The surface this antibody Fv covered on FluC, a bacterial fluoride-specific ion channel, consisted of a polar loop, its flanking helices and the largely hydrophobic C-terminal end. Every structure and binding outcome described here was predicted by computer, not measured.

Target sequence: MWKDIIYVGIGGGIGSIFRFIVSRVIIRFVNQEWIFTGTLTVNITGCFLIGLLSGWMLSHQPENQLFRLLFIVGFCGGYTTFSTFAFENLRLLETNQRGLFTLYTSLGVALGLIAVWGGMKLTM

Starting design: VH: QVQLVQSGAEVKKPGSSVKVSCKASGGSPNIPFFSWVRQAPGQGLEYLGWILPLIDTAKYNEKFKGRVTITADKSTSTAYMELSSLRSEDTAVYYCARTEYDDDYGEYVSDYWGQGTMVTVSS VL: DVVMTQSPLSLPVTLGQPASISCRSSQSLKTEYTSNQLYWFQQRPGQSPRRLIYKASKRDSGVPDRFSGSGSGTDFTLKISRVEAEDVGVYYCMQDLEGRITFGQGTKLEIK

Folding the sequences together gives this model.
């Protein structure tokens, strides 16, 4: 139990750091109205990564607790964010940007699912 | 709790194929895998392959690769195993097994077996 | 492929006495990141197989505590502390290293 919490914390901390870095790099190249693409990028790449890691683990080391806690639960959990996704969609609605809201929500869900699916297929 | 019901016994001629079904009833939040295992009369267990229905991906024992096809229908919770180019040595009881994987604990937590399907290959 | 070798292949035991079944793999079932990927199954006469032990030593739900598994790496043992009449059947070890599942030959336990 205690060691499991440490592994999740280390992975999550590193994952959150990578989310922050990747997101900030992405938003340097977009207008203010497209800032959500930073979160979209980390969420889609995180979905792809958790797909890759889960598929590989289930094929090779299905009961590897260190791998699951550190990389899947920890890193991917910290690297992706639903709270920021939700908050950014609320801001788009509050600023009457219904087109961007629809695009962001649709792409987030659709590409996320495709990314997890594709990642798992590649490593299974 | 999950229950597995397999299709009935079959008698087949050499060179033909057989498709055995395995229907699961009941559900769980865990990730299901279906495995196929056979047992020739008076012999031990022999593994054929498994499928992860979530992504429709199967893995096969190399011995049977090319002759065995494992599929699943997620809408009916049914797994299928098709064995082609049947020989007399393929006469066996074919079992399906459903293993539940708890992603939270990273463990296989449940193991359910079907009743077995006798497949007899004779001329 | 990983070859699983069981010993003995036939094990007559007196009721109430202990029984021990060995299983040896051709390569280590323990990796840097995983517990031993070894499982024990029981098949009573006329029944489907039933899992008893996973990760070499952990009992499955509903398995009596007279069953215990031990071992690491390449050598594993299933022990029954006091054999009962209902324990008659064939016992198989199974490995799941990297998803390439193989079974041992089976050990027939019978009451003498």

HC and LC mark the binder's heavy and light chains, and residues without either prefix belong to the target. Numbering runs sequentially along each chain and follows no antibody scheme. Each variant was built on and compared with the incumbent, the best design so far.

## Variant 1: HC K59Q + HC D104P

HC K59 in CDR-H2 had hydrogen-bonded to the target's M124 backbone, while HC D104 in CDR-H3 used its own backbone to bond with R68. The pair was predicted to be severely damaging, and no reliable binding mode emerged. Proline may have distorted the loop, though the lysine replacement could also have been responsible.

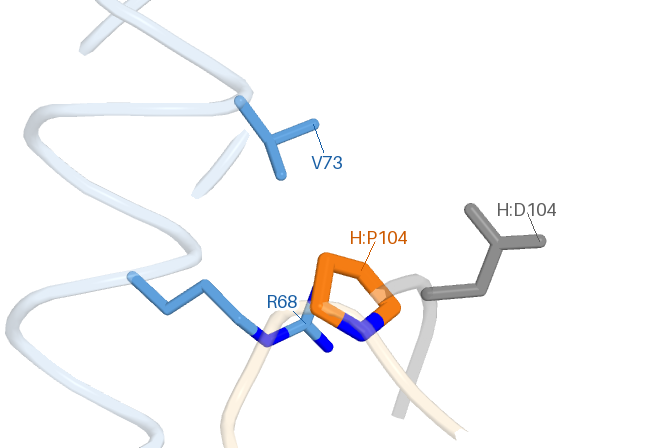
HC D104P laid onto the incumbent's pose, with the old side chain gray, the new one orange, and target R68 and V73 blue. Throughout, dashed lines are the polar contacts of just the one model drawn; the text counts only contacts that most of the models share.

## Variant 2: HC Y105R + LC G99L

HC Y105 had made a backbone hydrogen bond to Q65, and LC G99 in CDR-L3 only grazed S59. This variant ranked better and became the incumbent. HC R105 kept the bond, and LC L99 rested against S59. HC Y108 gained a backbone bond to E63, while LC K55 lost its packing there. Leucine plausibly filled space that glycine left empty, but its contribution was not isolated.

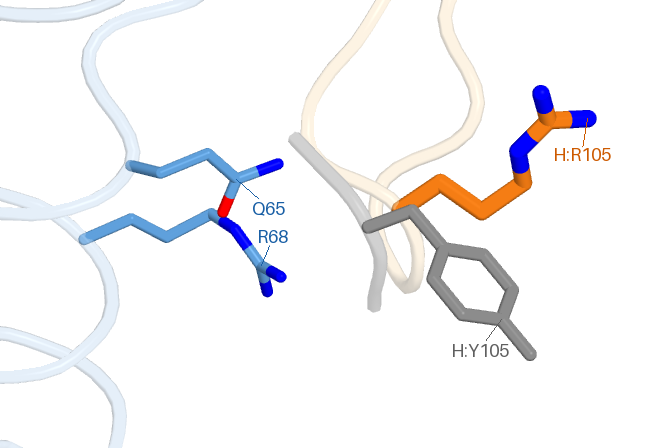
HC Y105R beside target Q65 and R68.

## Variant 3: HC I55Q + HC R105T + HC G106W + LC E98Q

HC I55 had nestled among W117, M120, K121 and M124, and HC R105 bonded to Q65. HC G106 lightly brushed P62, E63, Q65 and R68, as LC E98 did S59 and H60. The combination was expected to reduce affinity sharply and could not be placed with confidence. Polar glutamine in a greasy patch and tryptophan's bulk were both reasonable suspects.

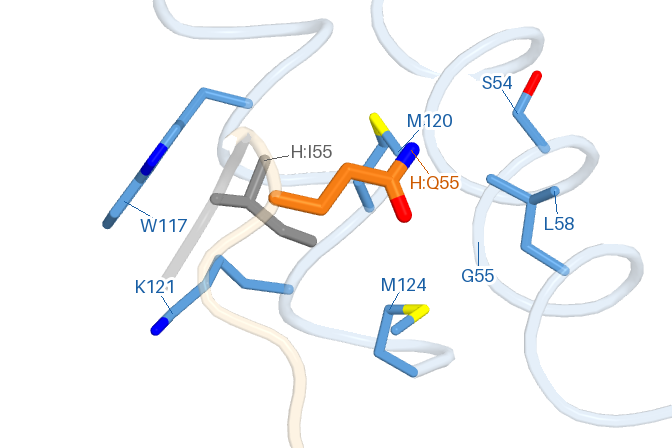
HC I55Q overlaid on the incumbent's pose near target W117, M120, K121 and M124.

## Variant 4: HC L52F + LC Y33F

HC L52 had leaned on M124, and LC Y33 in CDR-L1 on Q61 and N64. These modest-looking replacements were computed to be highly unfavorable. The binder shifted: HC F52 additionally reached L58 and M120, LC F33 traded Q61 for L66, and HC I55 stopped packing against K121. Either the added ring or the missing hydroxyl could have disturbed the fit.

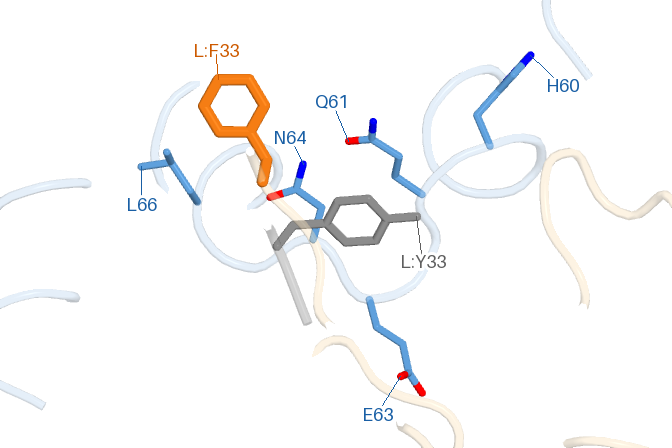
LC Y33F with target Q61, N64 and L66.

## Variant 5: HC Y101H + HC R105L

HC Y101 had lain against L58 and P62 and hydrogen-bonded to the P62 backbone, while the HC R105 backbone held Q65. The variant ranked far worse, with no dependable pose. Histidine, shorter and more polar, probably could not reproduce tyrosine's combination of reach and packing, although the leucine may have contributed.

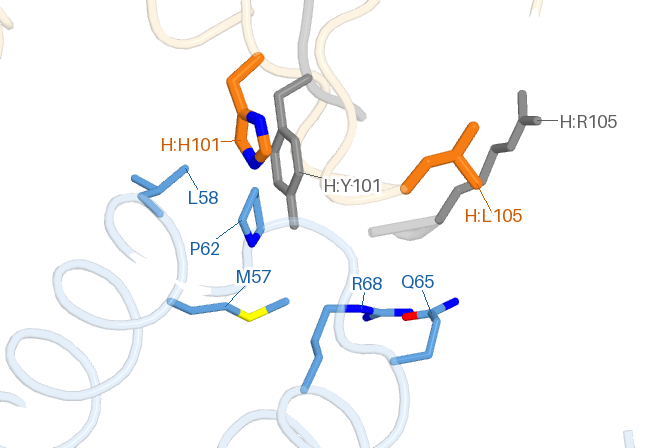
HC Y101H + HC R105L near target L58, P62 and Q65.

## Variant 6: HC D104Y + HC G106H + LC Q37Y + LC E98T

HC D104 had bonded to R68 through its backbone. The others made glancing contacts: HC G106 around Q65, LC Q37 with E63, and LC E98 with S59 and H60. The set was expected to hurt badly, and the complex was too uncertain to interpret. Three new rings may have crowded the target's loop.

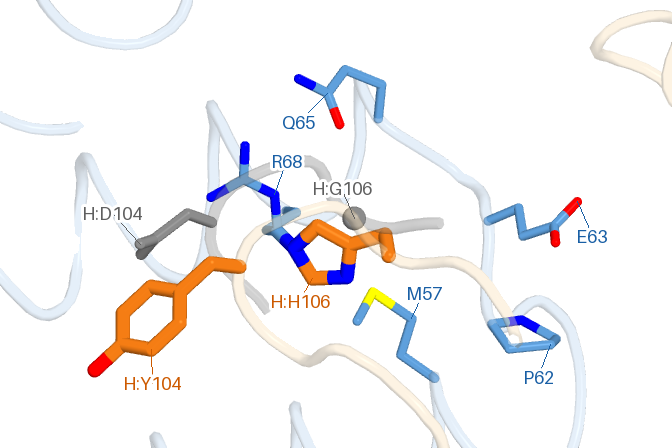
HC G106H + HC D104Y near target E63, Q65 and R68.

## Variant 7: HC K59W + HC G106Y

HC K59 had packed against M124 and bonded to its backbone, whereas HC G106 skimmed P62, E63, Q65 and R68. Again the prediction was heavily damaging, without a trustworthy pose. Losing lysine's flexible hydrogen-bond donor or adding bulk at the glycine could each explain it.

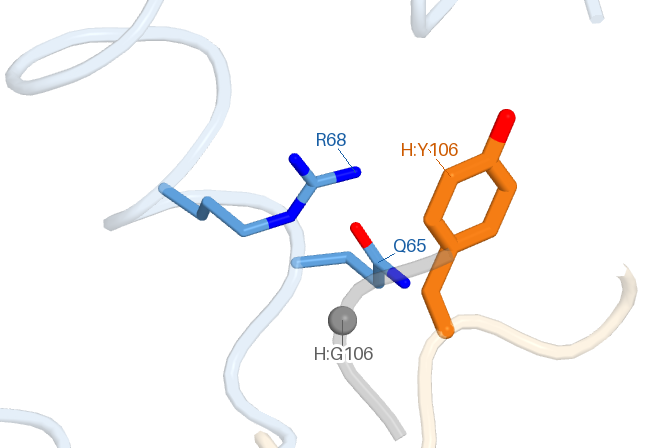
HC G106Y superimposed on the incumbent's pose beside target Q65 and R68.

## Variant 8: HC D103Y + HC Y108F

HC D103 had offered R68 a backbone bond, while HC Y108 touched P62 and made a backbone bond to E63. Together the replacements were expected to enhance affinity, and both were carried forward. HC Y103 packed against S54 and hydrogen-bonded to it, and HC F108 covered both P62 and E63. The HC R105 backbone picked up R68, and LC Y33 bonded to Q61.

In exchange, HC I55 lost W117, HC K59 lost its M124 bond, and acidic LC D96 came close to E63. Extending CDR-H3's reach onto the helix carrying S54 may have outweighed these costs.

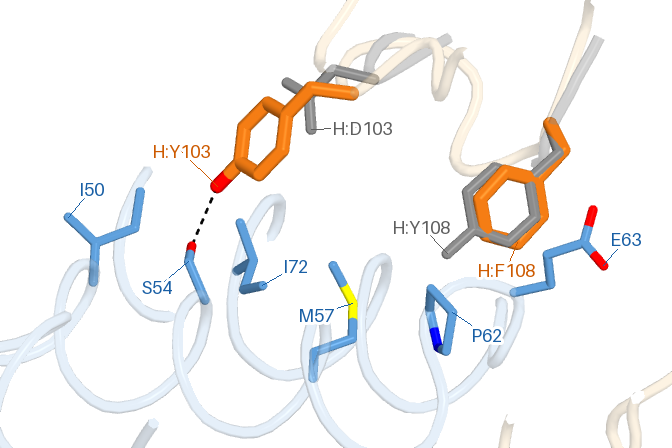
HC Y108F + HC D103Y with target S54, P62 and E63.

## Variant 9: HC G106Y + LC Y33R

In the new incumbent, the HC G106 backbone bonded to Q65, and LC Y33 engaged Q61 and N64. Replacing them was computed to be unfavorable. HC Y106 lay against Q65 and R68 without that bond, LC R33 merely brushed L66, and HC Y103 lost its S54 packing. The new contacts apparently did not repay those lost.

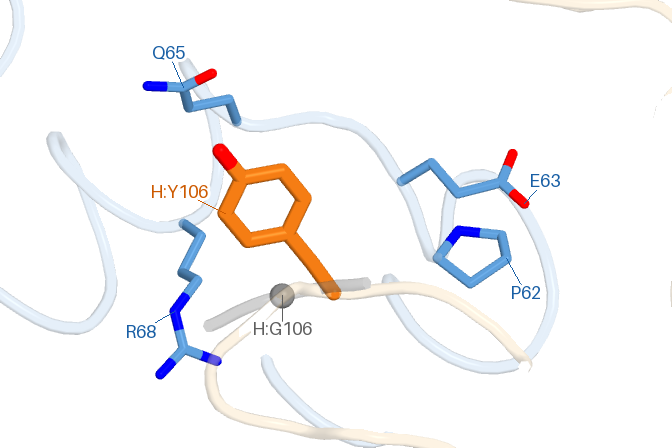
HC G106Y among target P62, E63, Q65 and R68.

## Variant 10: HC Y101R + HC G106D

HC Y101 had gripped L58 and P62, with HC G106 bonded to Q65. This pair ranked far below the incumbent and yielded no credible arrangement. Putting a charge against leucine and proline was probably costly, and aspartate may have restricted a backbone that needed glycine's freedom.

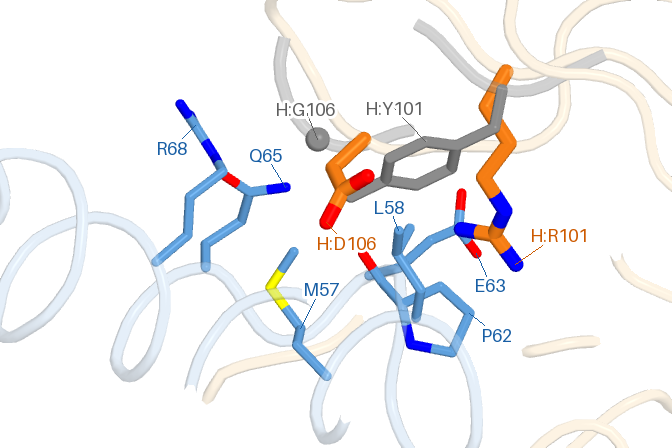
HC G106D + HC Y101R laid onto the incumbent's pose near target L58, P62, Q65 and R68.

## Variant 11: HC F33L + HC I55V + HC Y103L + HC R105Y

HC F33 in CDR-H1 had contacted L58, and HC I55 covered M120, K121 and M124. HC Y103 held S54, while HC R105 bonded to Q65 and R68. The changes were expected to hurt. HC L33 made no lasting contact, HC L103 left S54, and HC Y105 kept only the Q65 bond. HC V55 settled against W117 and M120. CDR-H2 gained hydrogen bonds, but these seemingly could not offset losing the rings at L58 and S54.

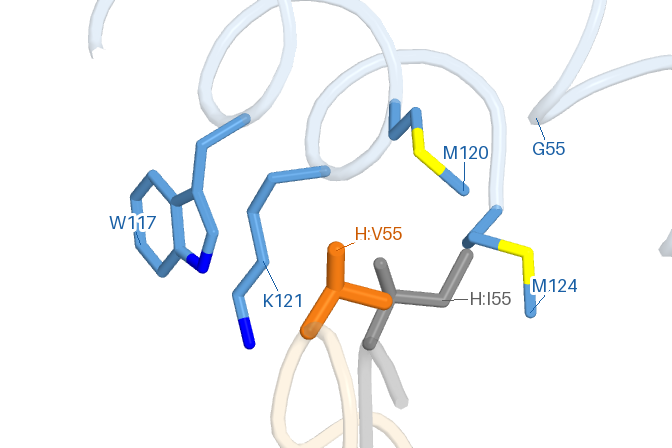
HC I55V with target W117, M120, K121 and M124.

## Variant 12: HC I55V + HC K59R

HC I55 had sat against M120, K121 and M124, while HC K59 by now only grazed target S59. The pair was predicted to be tolerated, ranking about level, so the incumbent stayed. HC V55 retained M120, M124 and the backbone bond to K121, and HC R59 remained peripheral. LC Y33 exchanged Q61 for L66. Conserving a branched hydrophobe and a positive charge likely limited the disruption.

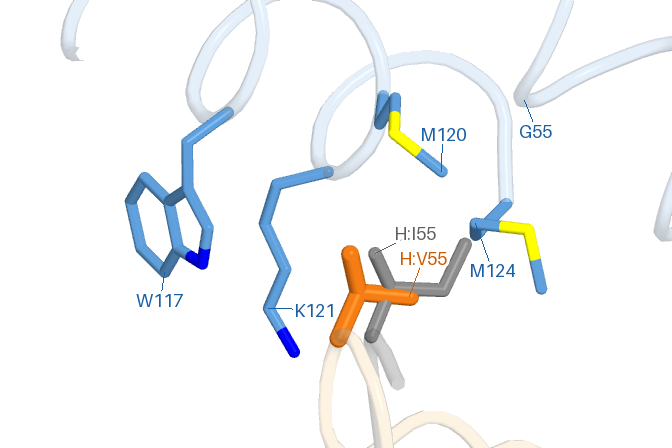
HC I55V beside target M120, K121 and M124.

## Variant 13: HC G106L + LC Y33D

HC G106 had supplied its Q65 bond, and LC Y33 its contacts with Q61 and N64. The result ranked worse. HC L106 pressed against E63, Q65 and R68 but lost the backbone bond. LC D33 gave up tyrosine's contacts and placed a negative charge near E63, where repulsion was likely.

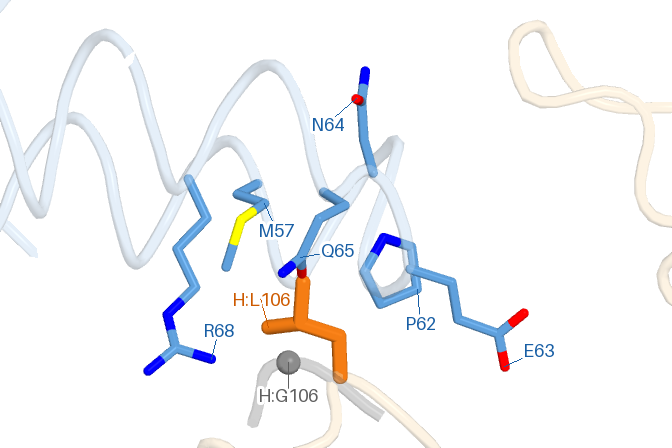
HC G106L near target E63, Q65 and R68.

## Variant 14: HC F33D + HC R105Y + HC G106D + LC L99E

HC F33 had covered L58, and LC L99 both S59 and P62. Backbone bonds tied HC R105 to Q65 and R68, and HC G106 to Q65. Affinity was expected to fall steeply, and no convincing complex was modelled. Carboxylates are costly to bury, so they were probably poor substitutes for the hydrophobic side chains.

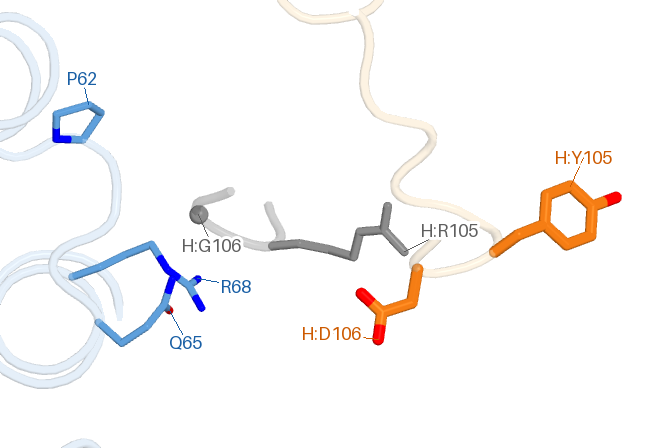
HC G106D + HC R105Y overlaid on the incumbent's pose with target P62, Q65 and R68.

## Variant 15: HC F34D + HC E107R + LC Q37S + LC D96N

HC F34 had no consistent target contact. The others surrounded E63: HC E107 packed against it, LC Q37 hydrogen-bonded to it, and LC D96 held a like charge nearby. The set was predicted to be advantageous and became the incumbent. HC R107 only skimmed E63 and Q65, and the other new residues made no stable contact. Relief of repulsion around E63 was the likeliest explanation, though no replacement was tested alone. The contacts did not reveal what HC F34D did.

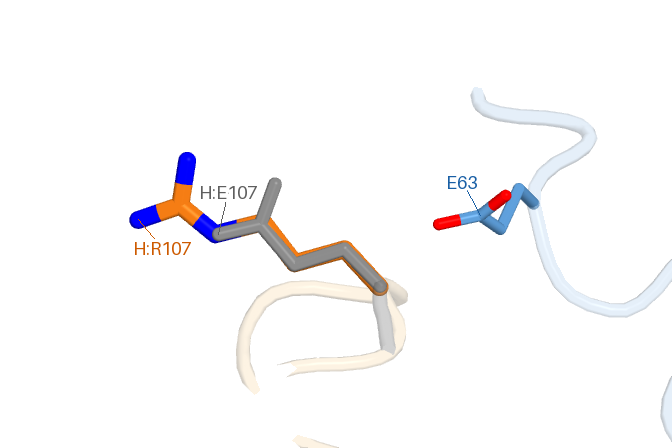
HC E107R beside target E63.

## Variant 16: HC D56Q + HC G106D + HC R107H + LC Y33S

HC D56 and HC G106 had made backbone bonds to K121 and Q65, respectively. HC R107 hovered near E63 and Q65, and LC Y33 rested on Q61. The variant was computed to be strongly unfavorable. HC D106 formed a salt bridge with R68, HC H107 met E63, and LC S33 touched L66. However, the backbone bonds from HC positions 56, 105 and 106 vanished, suggesting that an attractive charge pair could not replace that network.

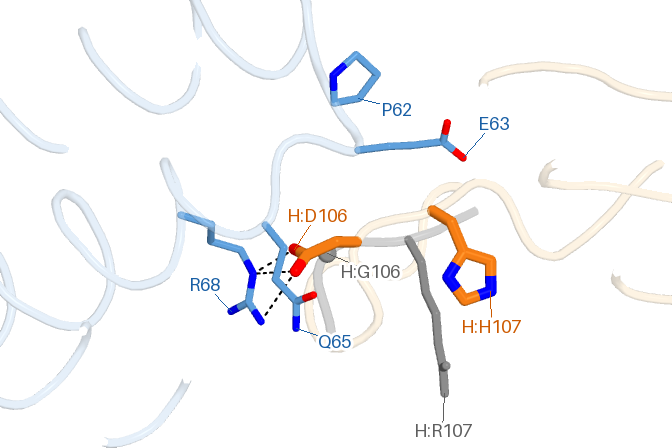
HC G106D + HC R107H with target E63, Q65 and R68.

## The resulting design and what the target favors

Variant 15 was the best overall and ranked far better than the start, with a moderately confident predicted interface. It carried HC F34D + HC D103Y + HC Y105R + HC E107R + HC Y108F + LC Q37S + LC D96N + LC G99L.

Final sequence: VH: QVQLVQSGAEVKKPGSSVKVSCKASGGSPNIPFDSWVRQAPGQGLEYLGWILPLIDTAKYNEKFKGRVTITADKSTSTAYMELSSLRSEDTAVYYCARTEYDYDRGRFVSDYWGQGTMVTVSS VL: DVVMTQSPLSLPVTLGQPASISCRSSQSLKTEYTSNSLYWFQQRPGQSPRRLIYKASKRDSGVPDRFSGSGSGTDFTLKISRVEAEDVGVYYCMQNLELRITFGQGTKLEIK

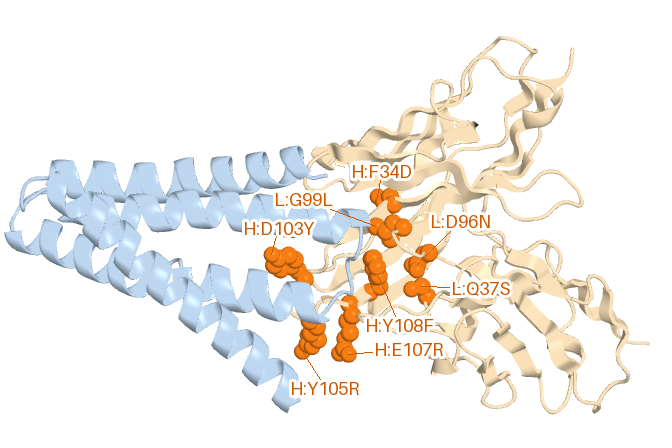
The whole final complex, with the target pale blue, the binder pale orange, and side chains that differ from the start as orange spheres.

The predictions favored hydrophobic cover for the target's C-terminal end, supplied by HC W50, HC L52 and a branched residue at HC 55, with HC T57 and the neighboring backbone bonding to K121. They also favored aromatics along the helix and loop: HC F33 at L58, HC Y101 at L58 and P62, HC Y103 at S54, HC F108 at P62 and E63, and LC Y33 at Q61. LC L99 added nonpolar packing at S59 and P62.

Q65 and R68 were held by the backbone of HC 104 to 106, and glycine was the safest choice at HC 106. Every variant replacing that glycine, HC F33, HC Y101 or LC Y33 ranked worse, although always alongside other replacements. On this evidence, the predictions favored keeping those residues, avoiding charges against the hydrophobic patches, and keeping acidic side chains away from E63.